Mutations in a minibinder designed against an IS110 family transposase

The surface covered by the binder consisted mainly of β-strands, with exposed hydrophobic side chains and backbone groups, bordered by helical arginines. It belonged to an IS110 family transposase from Balneolaceae, and the sequence used may represent a single domain. All structures and binding effects described here were computed, and none was measured.

Target sequence: MEGNYWVGIDVSQKQLDWEITTSGNQPAGAGLAANSPRGITRMLSGWTSRGIGLEQMIICFEHTGPYGLLLAAMLEQAGACYVMVSAAEVQHSLGIRRGKTDPIDAGRLAEYCWRFRDRLRPSRLPSGALLELRGWLLWRERLVKMRTG

Starting binder, 74 residues: QRLSSAAILQSMKDFFDDAVEDGNVEQLEGVLNKSADDEVFASGDDDDDEEVEEERRRFQEEAAAALEKLKAQQ

Predicted complex (target, then binder):
Amino acid sequence: MEGNYWVGIDVSQKQLDWEITTSGNQPAGAGLAANSPRGITRMLSGWTSRGIGLEQMIICFEHTGPYGLLLAAMLEQAGACYVMVSAAEVQHSLGIRRGKTDPIDAGRLAEYCWRFRDRLRPSRLPSGALLELRGWLLWRERLVKMRTG
Amino acid sequence: QRLSSAAILQSMKDFFDDAVEDGNVEQLEGVLNKSADDEVFASGDDDDDEEVEEERRRFQEEAAAALEKLKAQQ
Repeated sequence: MEGNYWVGIDVSQKQLDWEITTSGNQPAGAGLAANSPRGITRMLSGWTSRGIGLEQMIICFEHTGPYGLLLAAMLEQAGACYVMVSAAEVQHSLGIRRGKTDPIDAGRLAEYCWRFRDRLRPSRLPSGALLELRGWLLWRERLVKMRTG
Repeated sequence: QRLSSAAILQSMKDFFDDAVEDGNVEQLEGVLNKSADDEVFASGDDDDDEEVEEERRRFQEEAAAALEKLKAQQ
């Protein structure tokens, strides 16, 4: 994978902590976004309005149960390149010393994404399932949820 | 190329707006803590900007006030 910016996102139930790096794992910014459609839209718009186009970015976050699915769906809709990874794989690949028990933060994810960019492959949601549910959220998803309860 | 300190602060202002609209205490606490973290701002452009540092302080005061107000409503 090639890109000018590598982004790590620490995904939790209510918020996204993001860090951007350039080549060589050099810091290029950090911030927050709400883990919601509005928060993610503002985050992406904030990056692009500052001249960091999504086509220049590789976005990395770990599988965090359901909390990353909205982000993945919205990144796919925006045409962004993203990679979902396991915490164990990130820790193993970065050689994180045993003296630390911290969860993988956005900085570690950005470092991992940059360092292993030649081996990583873009992630995609399963064909149709999550995109269909996300597509329905804007209009038809509410109708489907009302029917199925 | 790096995001400026102003751009970093703007992301926190956007998050704050969402947190206030949602009435979310945990989000307000999170952004207040993040806005006080010098390492977060050091990740951006190293240019000293007196106006941005003043805006950062004002934002911290505003976020703290909003947090107190929201906690009082619980």

In the starting model, binder L3 lay against target W18, G29, R50 and I52 and made a backbone hydrogen bond with A28. The binder's first helix placed F15 against target Q15, L32, A33 and A34, and D14, D18 and E21 beside target R38 and R42. From its second helix, V31 and K34 met target L32, and K34 formed a salt bridge with target D17. Each mutant was made from the running best and compared with it. Mutated positions always refer to the binder.

For D to S at position 14, the predicted binding verdict was strongly unfavorable. The aspartate, in the first helix, had rested against target R42 and hydrogen-bonded to it through its backbone. The mutant could not be placed reliably on the target. Serine retains that backbone, so the loss of negative charge near the arginine is a plausible cause.

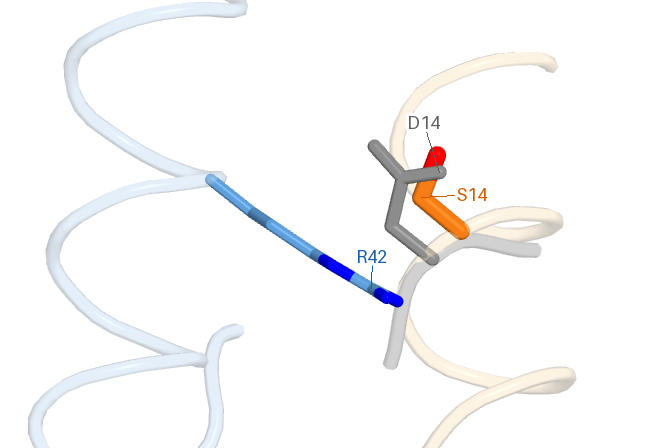
D to S at position 14 beside target R42, with the old side chain in gray, the new one in orange and target residues in blue. These views use one predicted model apiece and draw its polar contacts as dashes; the text counts only contacts that most of the models share.

The mutant combining R to P at position 2, Q to I at position 10 and S to A at position 43 was predicted to bind far less well than the running best. R2 had hydrogen-bonded to the backbone of target P27, S43 had made a backbone bond with target G29, and Q10 had no consistent partner. No dependable pose emerged. Proline has neither an amide hydrogen nor a side-chain donor, but it cannot be singled out.

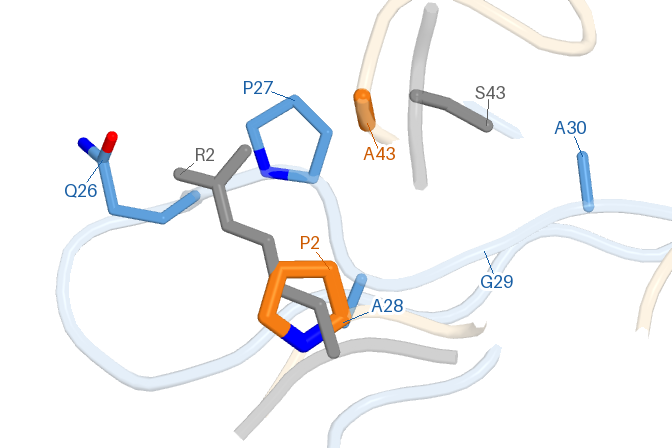
R to P at position 2 and S to A at position 43, overlaid on the earlier pose near target residues Q26 to A30.

The change of E to A at position 53 tightened the predicted hold on the target, and this mutant became the running best. Neither residue, in the fourth helix, made lasting contact with the target, so contacts do not explain the gain. Alanine may have steadied the helix by easing repulsion in a very acidic stretch.

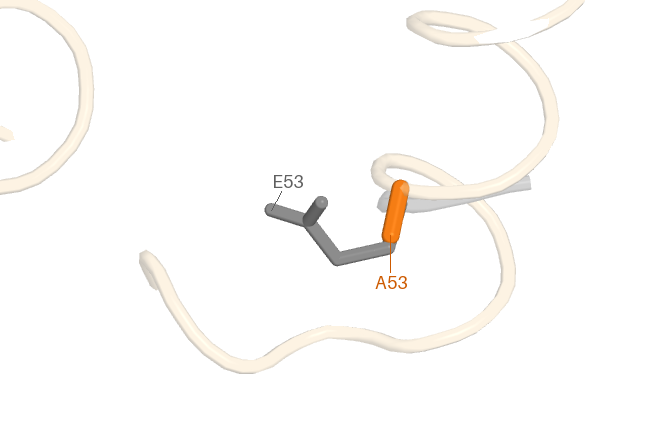
E to A at position 53, with no target residue close enough to be drawn.

Adopting S to D at position 11 would have left the running best as the better predicted binder. This first-helix serine had lain against target W18 and hydrogen-bonded to the backbone of L32. Aspartate lost that bond and only grazed W18 and R50, while binder D14 lost its packing against target R42, and binder F15 and D18 theirs against target A34. In this background, the substitution appeared to loosen the helix's seating.

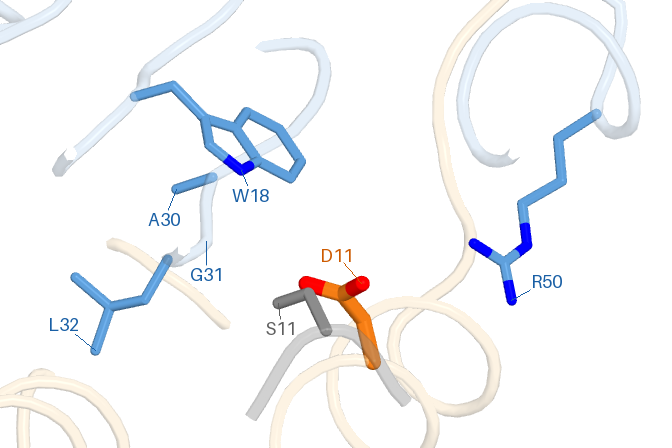
S to D at position 11, with target W18, A30, G31, L32 and R50.

The mutant with A to W at position 7, E to Q at position 21 and S to N at position 43 was dropped, its predicted binding being much worse. A7 had touched target R50, E21 had formed a salt bridge with R38, and S43 had lain against G29. The model found no convincing arrangement. Crowding by tryptophan and loss of the charge pair are both possible causes.

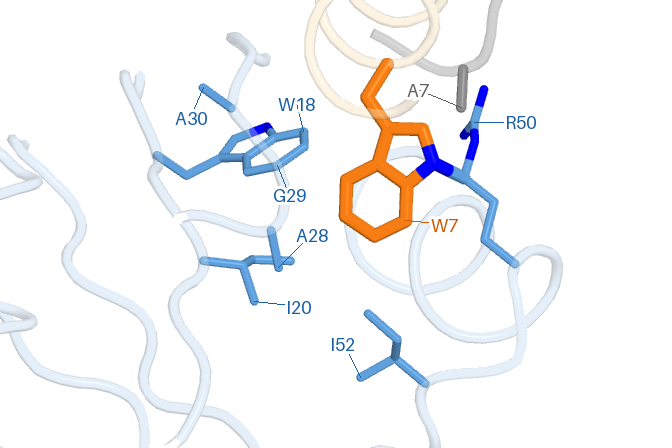
A to W at position 7, with target residues including W18, R50 and I52.

On F to M at position 15, the computed verdict was heavily unfavorable. The ring had spanned target Q15, L32, A33 and A34, and without it the binder's position became uncertain. Since methionine is also hydrophobic, this patch probably needed the broad, rigid shape of the ring.

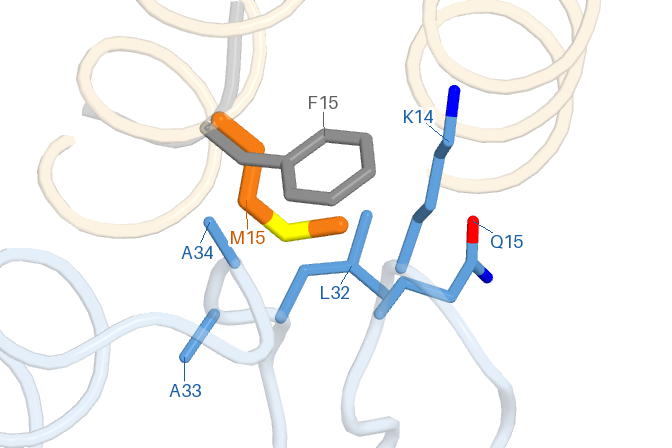
F to M at position 15, overlaid on the earlier pose with target K14, Q15, L32, A33 and A34.

With S to A at position 4, D to N at position 18 and Q to Y at position 27, predicted binding fell far below that of the running best. S4 had only brushed target R50, but D18 had formed salt bridges with both R38 and R42, and Q27 had hydrogen-bonded to the backbone of K14. No reliable complex was obtained, and this mutant alone could not show which loss mattered.

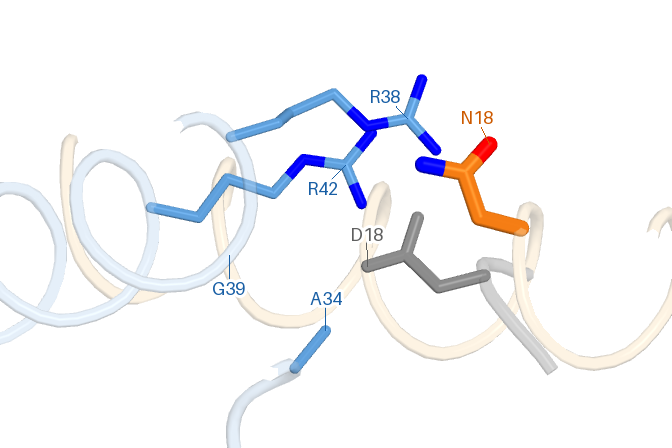
D to N at position 18, overlaid on the earlier pose with target A34, R38, G39 and R42.

The changes E to D at position 21, V to K at position 40 and S to A at position 43 greatly loosened the modelled hold. Before mutation, E21 had reached target R38, while V40 and S43 in the third helix had lain by target A30 and G29. Afterwards the pose was unresolved. A shorter acid or a charge beside a small nonpolar residue might each have contributed.

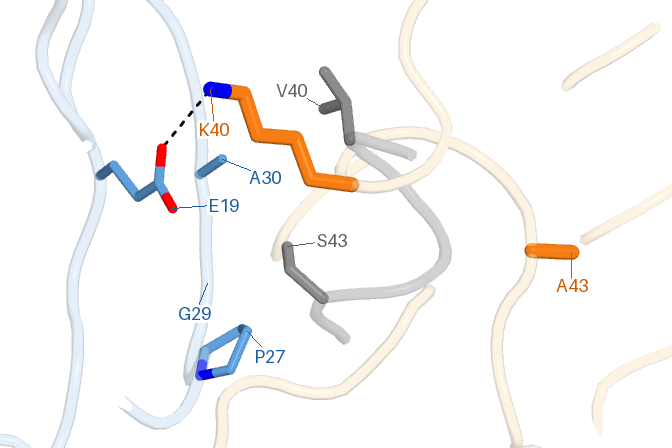
V to K at position 40 and S to A at position 43, with target E19, P27, G29 and A30.

Had D to N at position 18 gone ahead alone, the running best would have remained by far the better predicted binder. Again there was no trustworthy pose. Asparagine has nearly the shape of aspartate but no charge, which points to the salt bridges with target R38 and R42 as the requirement. This mutation could by itself account for the earlier triple mutant containing it.

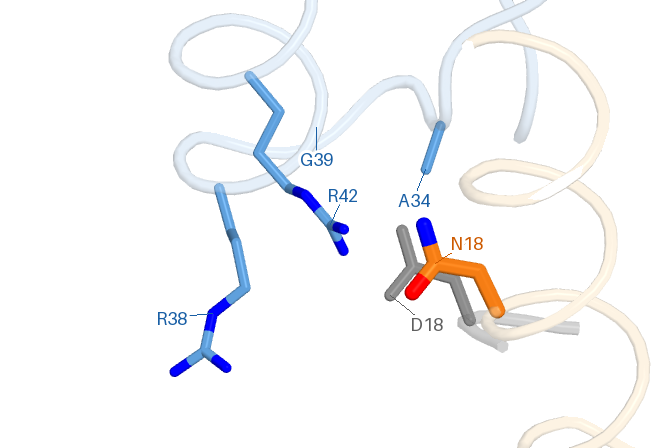
D to N at position 18, with target A34, R38, G39 and R42.

The mutant carrying Q to R at position 1, R to L at position 2 and V to I at position 31 was discarded as a much weaker predicted binder. The backbone of Q1 had bonded to target Y5, R2 had rested on A28, and V31 on L32. With the placement uncertain, disturbance of the terminal loop could not be distinguished from crowding at target L32.

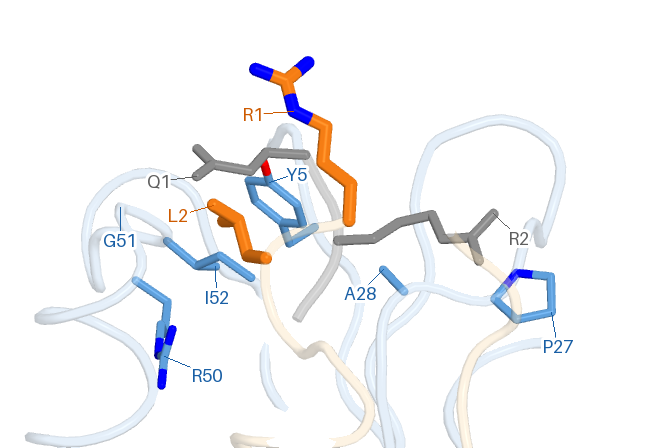
Q to R at position 1 and R to L at position 2, overlaid on the earlier pose near target Y5, P27, A28 and R50.

For S to D at position 11, G to A at position 30 and N to K at position 33, the predicted verdict was favorable, and all three were carried forward. Aspartate again gave up the bond to target L32 and only skimmed W18. In the second helix, the new alanine lightly touched target Q15 and L32, where glycine had made no regular contact, and the lysine stayed clear of the target. Binder S43 gained contact with target P27, although binder F15 and D18 left target A34 and the salt bridge from E21 to R38 disappeared. Because the aspartate alone had been detrimental, the gain presumably depended on one or both of its companions.

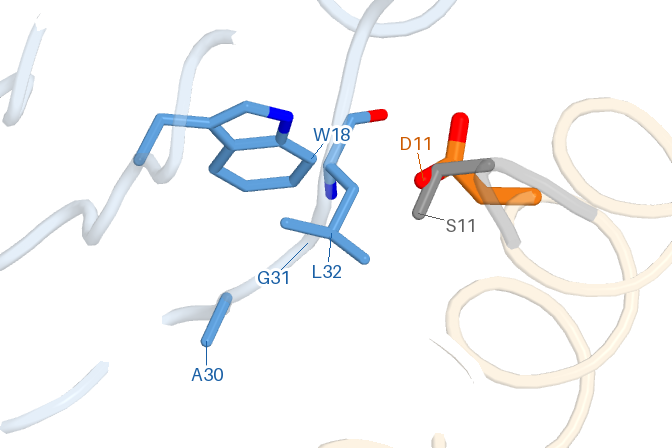
S to D at position 11, with target W18, A30, G31 and L32.

The mutant with D to E at position 11, D to E at position 14 and F to S at position 15 greatly underperformed the new running best in predicted binding. The binder adopted a different pose, in which none of these residues held a contact. The aspartates had only grazed target W18 and R42, whereas F15 had covered Q15, L32 and A33. Removal of the ring is the likeliest cause, given the methionine result, though it was not isolated here.

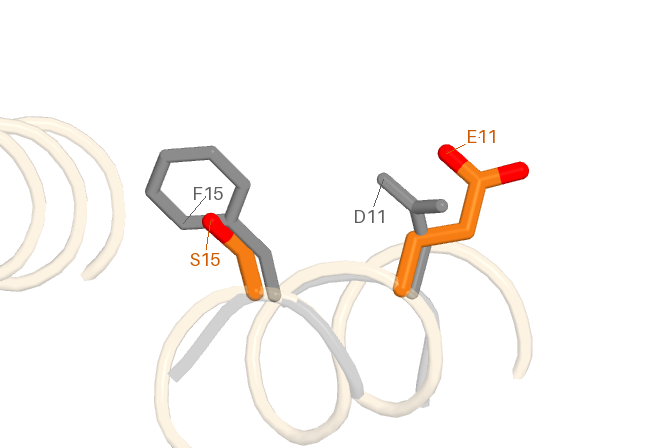
D to E at position 11 and F to S at position 15, with the old binder overlaid on the new pose and no target residue close enough to be drawn.

Changing I to F at position 8 made the predicted hold much looser. The isoleucine, in the first helix, had made only glancing contact with target G29 and A30, yet the mutant had no credible pose. A ring may have been too bulky for the space between helix and strand.

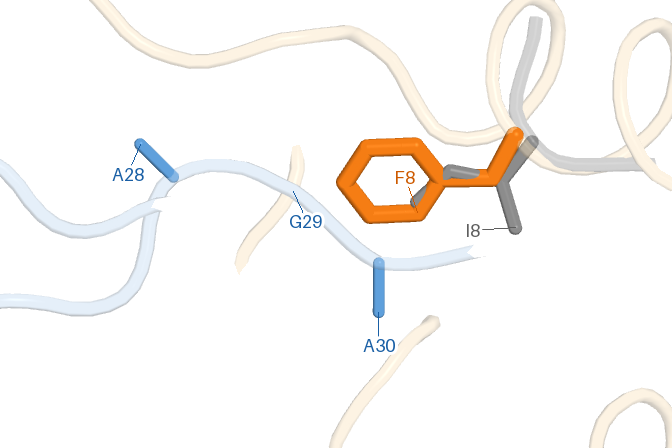
I to F at position 8, with target A28, G29 and A30.

Taking I to S at position 8, D to Y at position 14 and Q to E at position 27 would have left the running best far ahead in computed binding. These mutations removed a nonpolar group beside target G29 and A30, an acid near R42, and the amide likely to have donated a hydrogen bond to the backbone of K14. The complex could not be modelled with confidence, and their effects were inseparable.

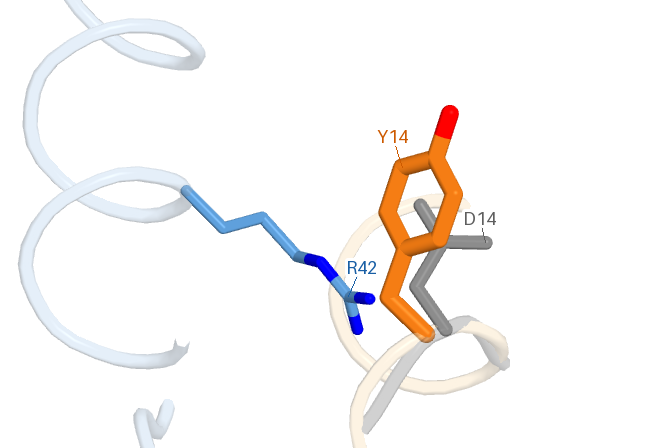
D to Y at position 14, overlaid on the earlier pose beside target R42.

The mutant with A to E at position 7 brought neither gain nor loss in predicted binding and was not retained. Glutamate lay against target R50 as alanine had, without forming a salt bridge, and binder S43 lost contact with target P27. The site apparently accommodated a longer, flexible side chain without rewarding its charge.

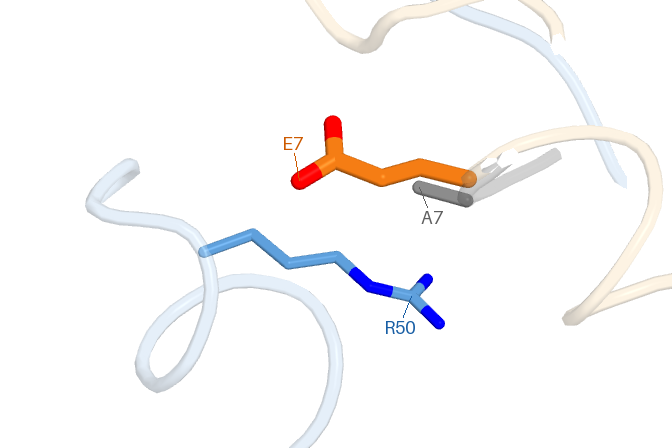
A to E at position 7 beside target R50.

For Q to T at position 1, Q to L at position 27 and S to Y at position 43, the modelled verdict was strongly unfavorable. The original residues had engaged target Y5, K14 and P27, respectively, and the mutant lacked a well-defined pose. Leucine cannot hydrogen-bond through its side chain and tyrosine is much larger than serine, but neither was tested alone.

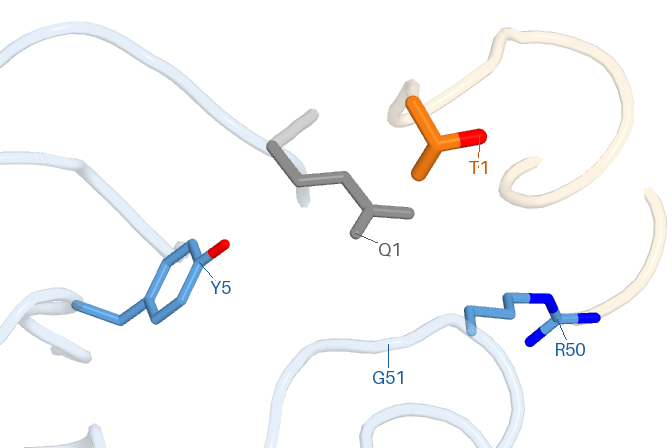
Q to T at position 1, overlaid on the earlier pose with target Y5, R50 and G51.

With R to Y at position 2, L to F at position 3 and D to Q at position 11, predicted binding was far poorer than that of the running best. Tyrosine exchanged target P27 and A28 for Y5, R50 and I52. Phenylalanine kept the leucine's contacts and extended its packing to target A28 and W47, while glutamine restored a hydrogen bond to the backbone of L32. Binder K34 also gained contacts, but binder Q1, A7 and V40 lost theirs with target Y5, R50 and A30. The aromatics may have displaced the terminal loop, though the contacts do not clearly explain so large a decline.

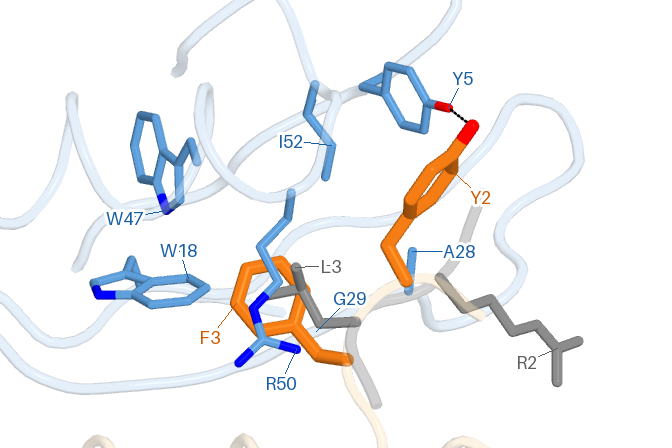
R to Y at position 2 and L to F at position 3, with target residues including Y5, W18, W47, R50 and I52.

Reverting A to G at position 30 greatly loosened the predicted hold. Both residues lightly touched target Q15 and L32, so the contacts gave no explanation. Alanine favors helices more than glycine does and may have stabilized the second helix. The reversion showed that it mattered with D11 and K33 present, although earlier designs had tolerated glycine.

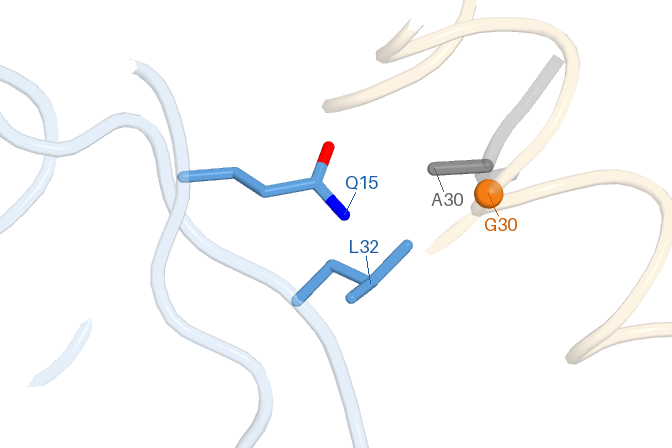
A to G at position 30, with target Q15 and L32.

The best design overall carried S to D at position 11, G to A at position 30, N to K at position 33 and E to A at position 53. It was predicted to bind far better than the starting design, with a confidently modelled interface.

Final binder: QRLSSAAILQDMKDFFDDAVEDGNVEQLEAVLKKSADDEVFASGDDDDDEEVAEERRRFQEEAAAALEKLKAQQ

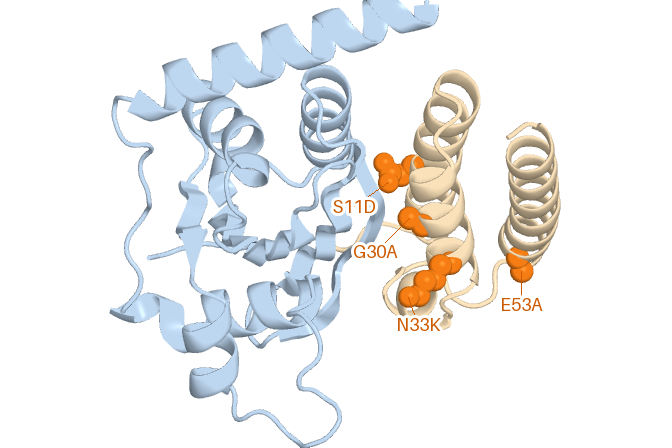
The final complex, with the target in pale blue, the binder in pale orange and the side chains that differ from the start as orange spheres.

The predictions favored a binder with an aromatic ring at position 15 against target Q15, L32 and A33, and an acid at position 18 between target R38 and R42. Single mutations also supported aspartate over serine at position 14, isoleucine over phenylalanine at position 8, and alanine at positions 30 and 53, perhaps for helix stability. The modelled interface further rested on binder L3 against target W18, G29, R50 and I52, on binder V31 against target L32, and on binder E26, Q27 and K34 as polar partners for target K14 and D17, although none of these was tested singly. The predictions disfavored neutralizing position 14 or 18, removing the ring at position 15, and introducing D11 without its accompanying mutations. Every mutant that added an aromatic residue also fared much worse, though mostly in combinations, so the predictions gave no support to adding bulk along these strands.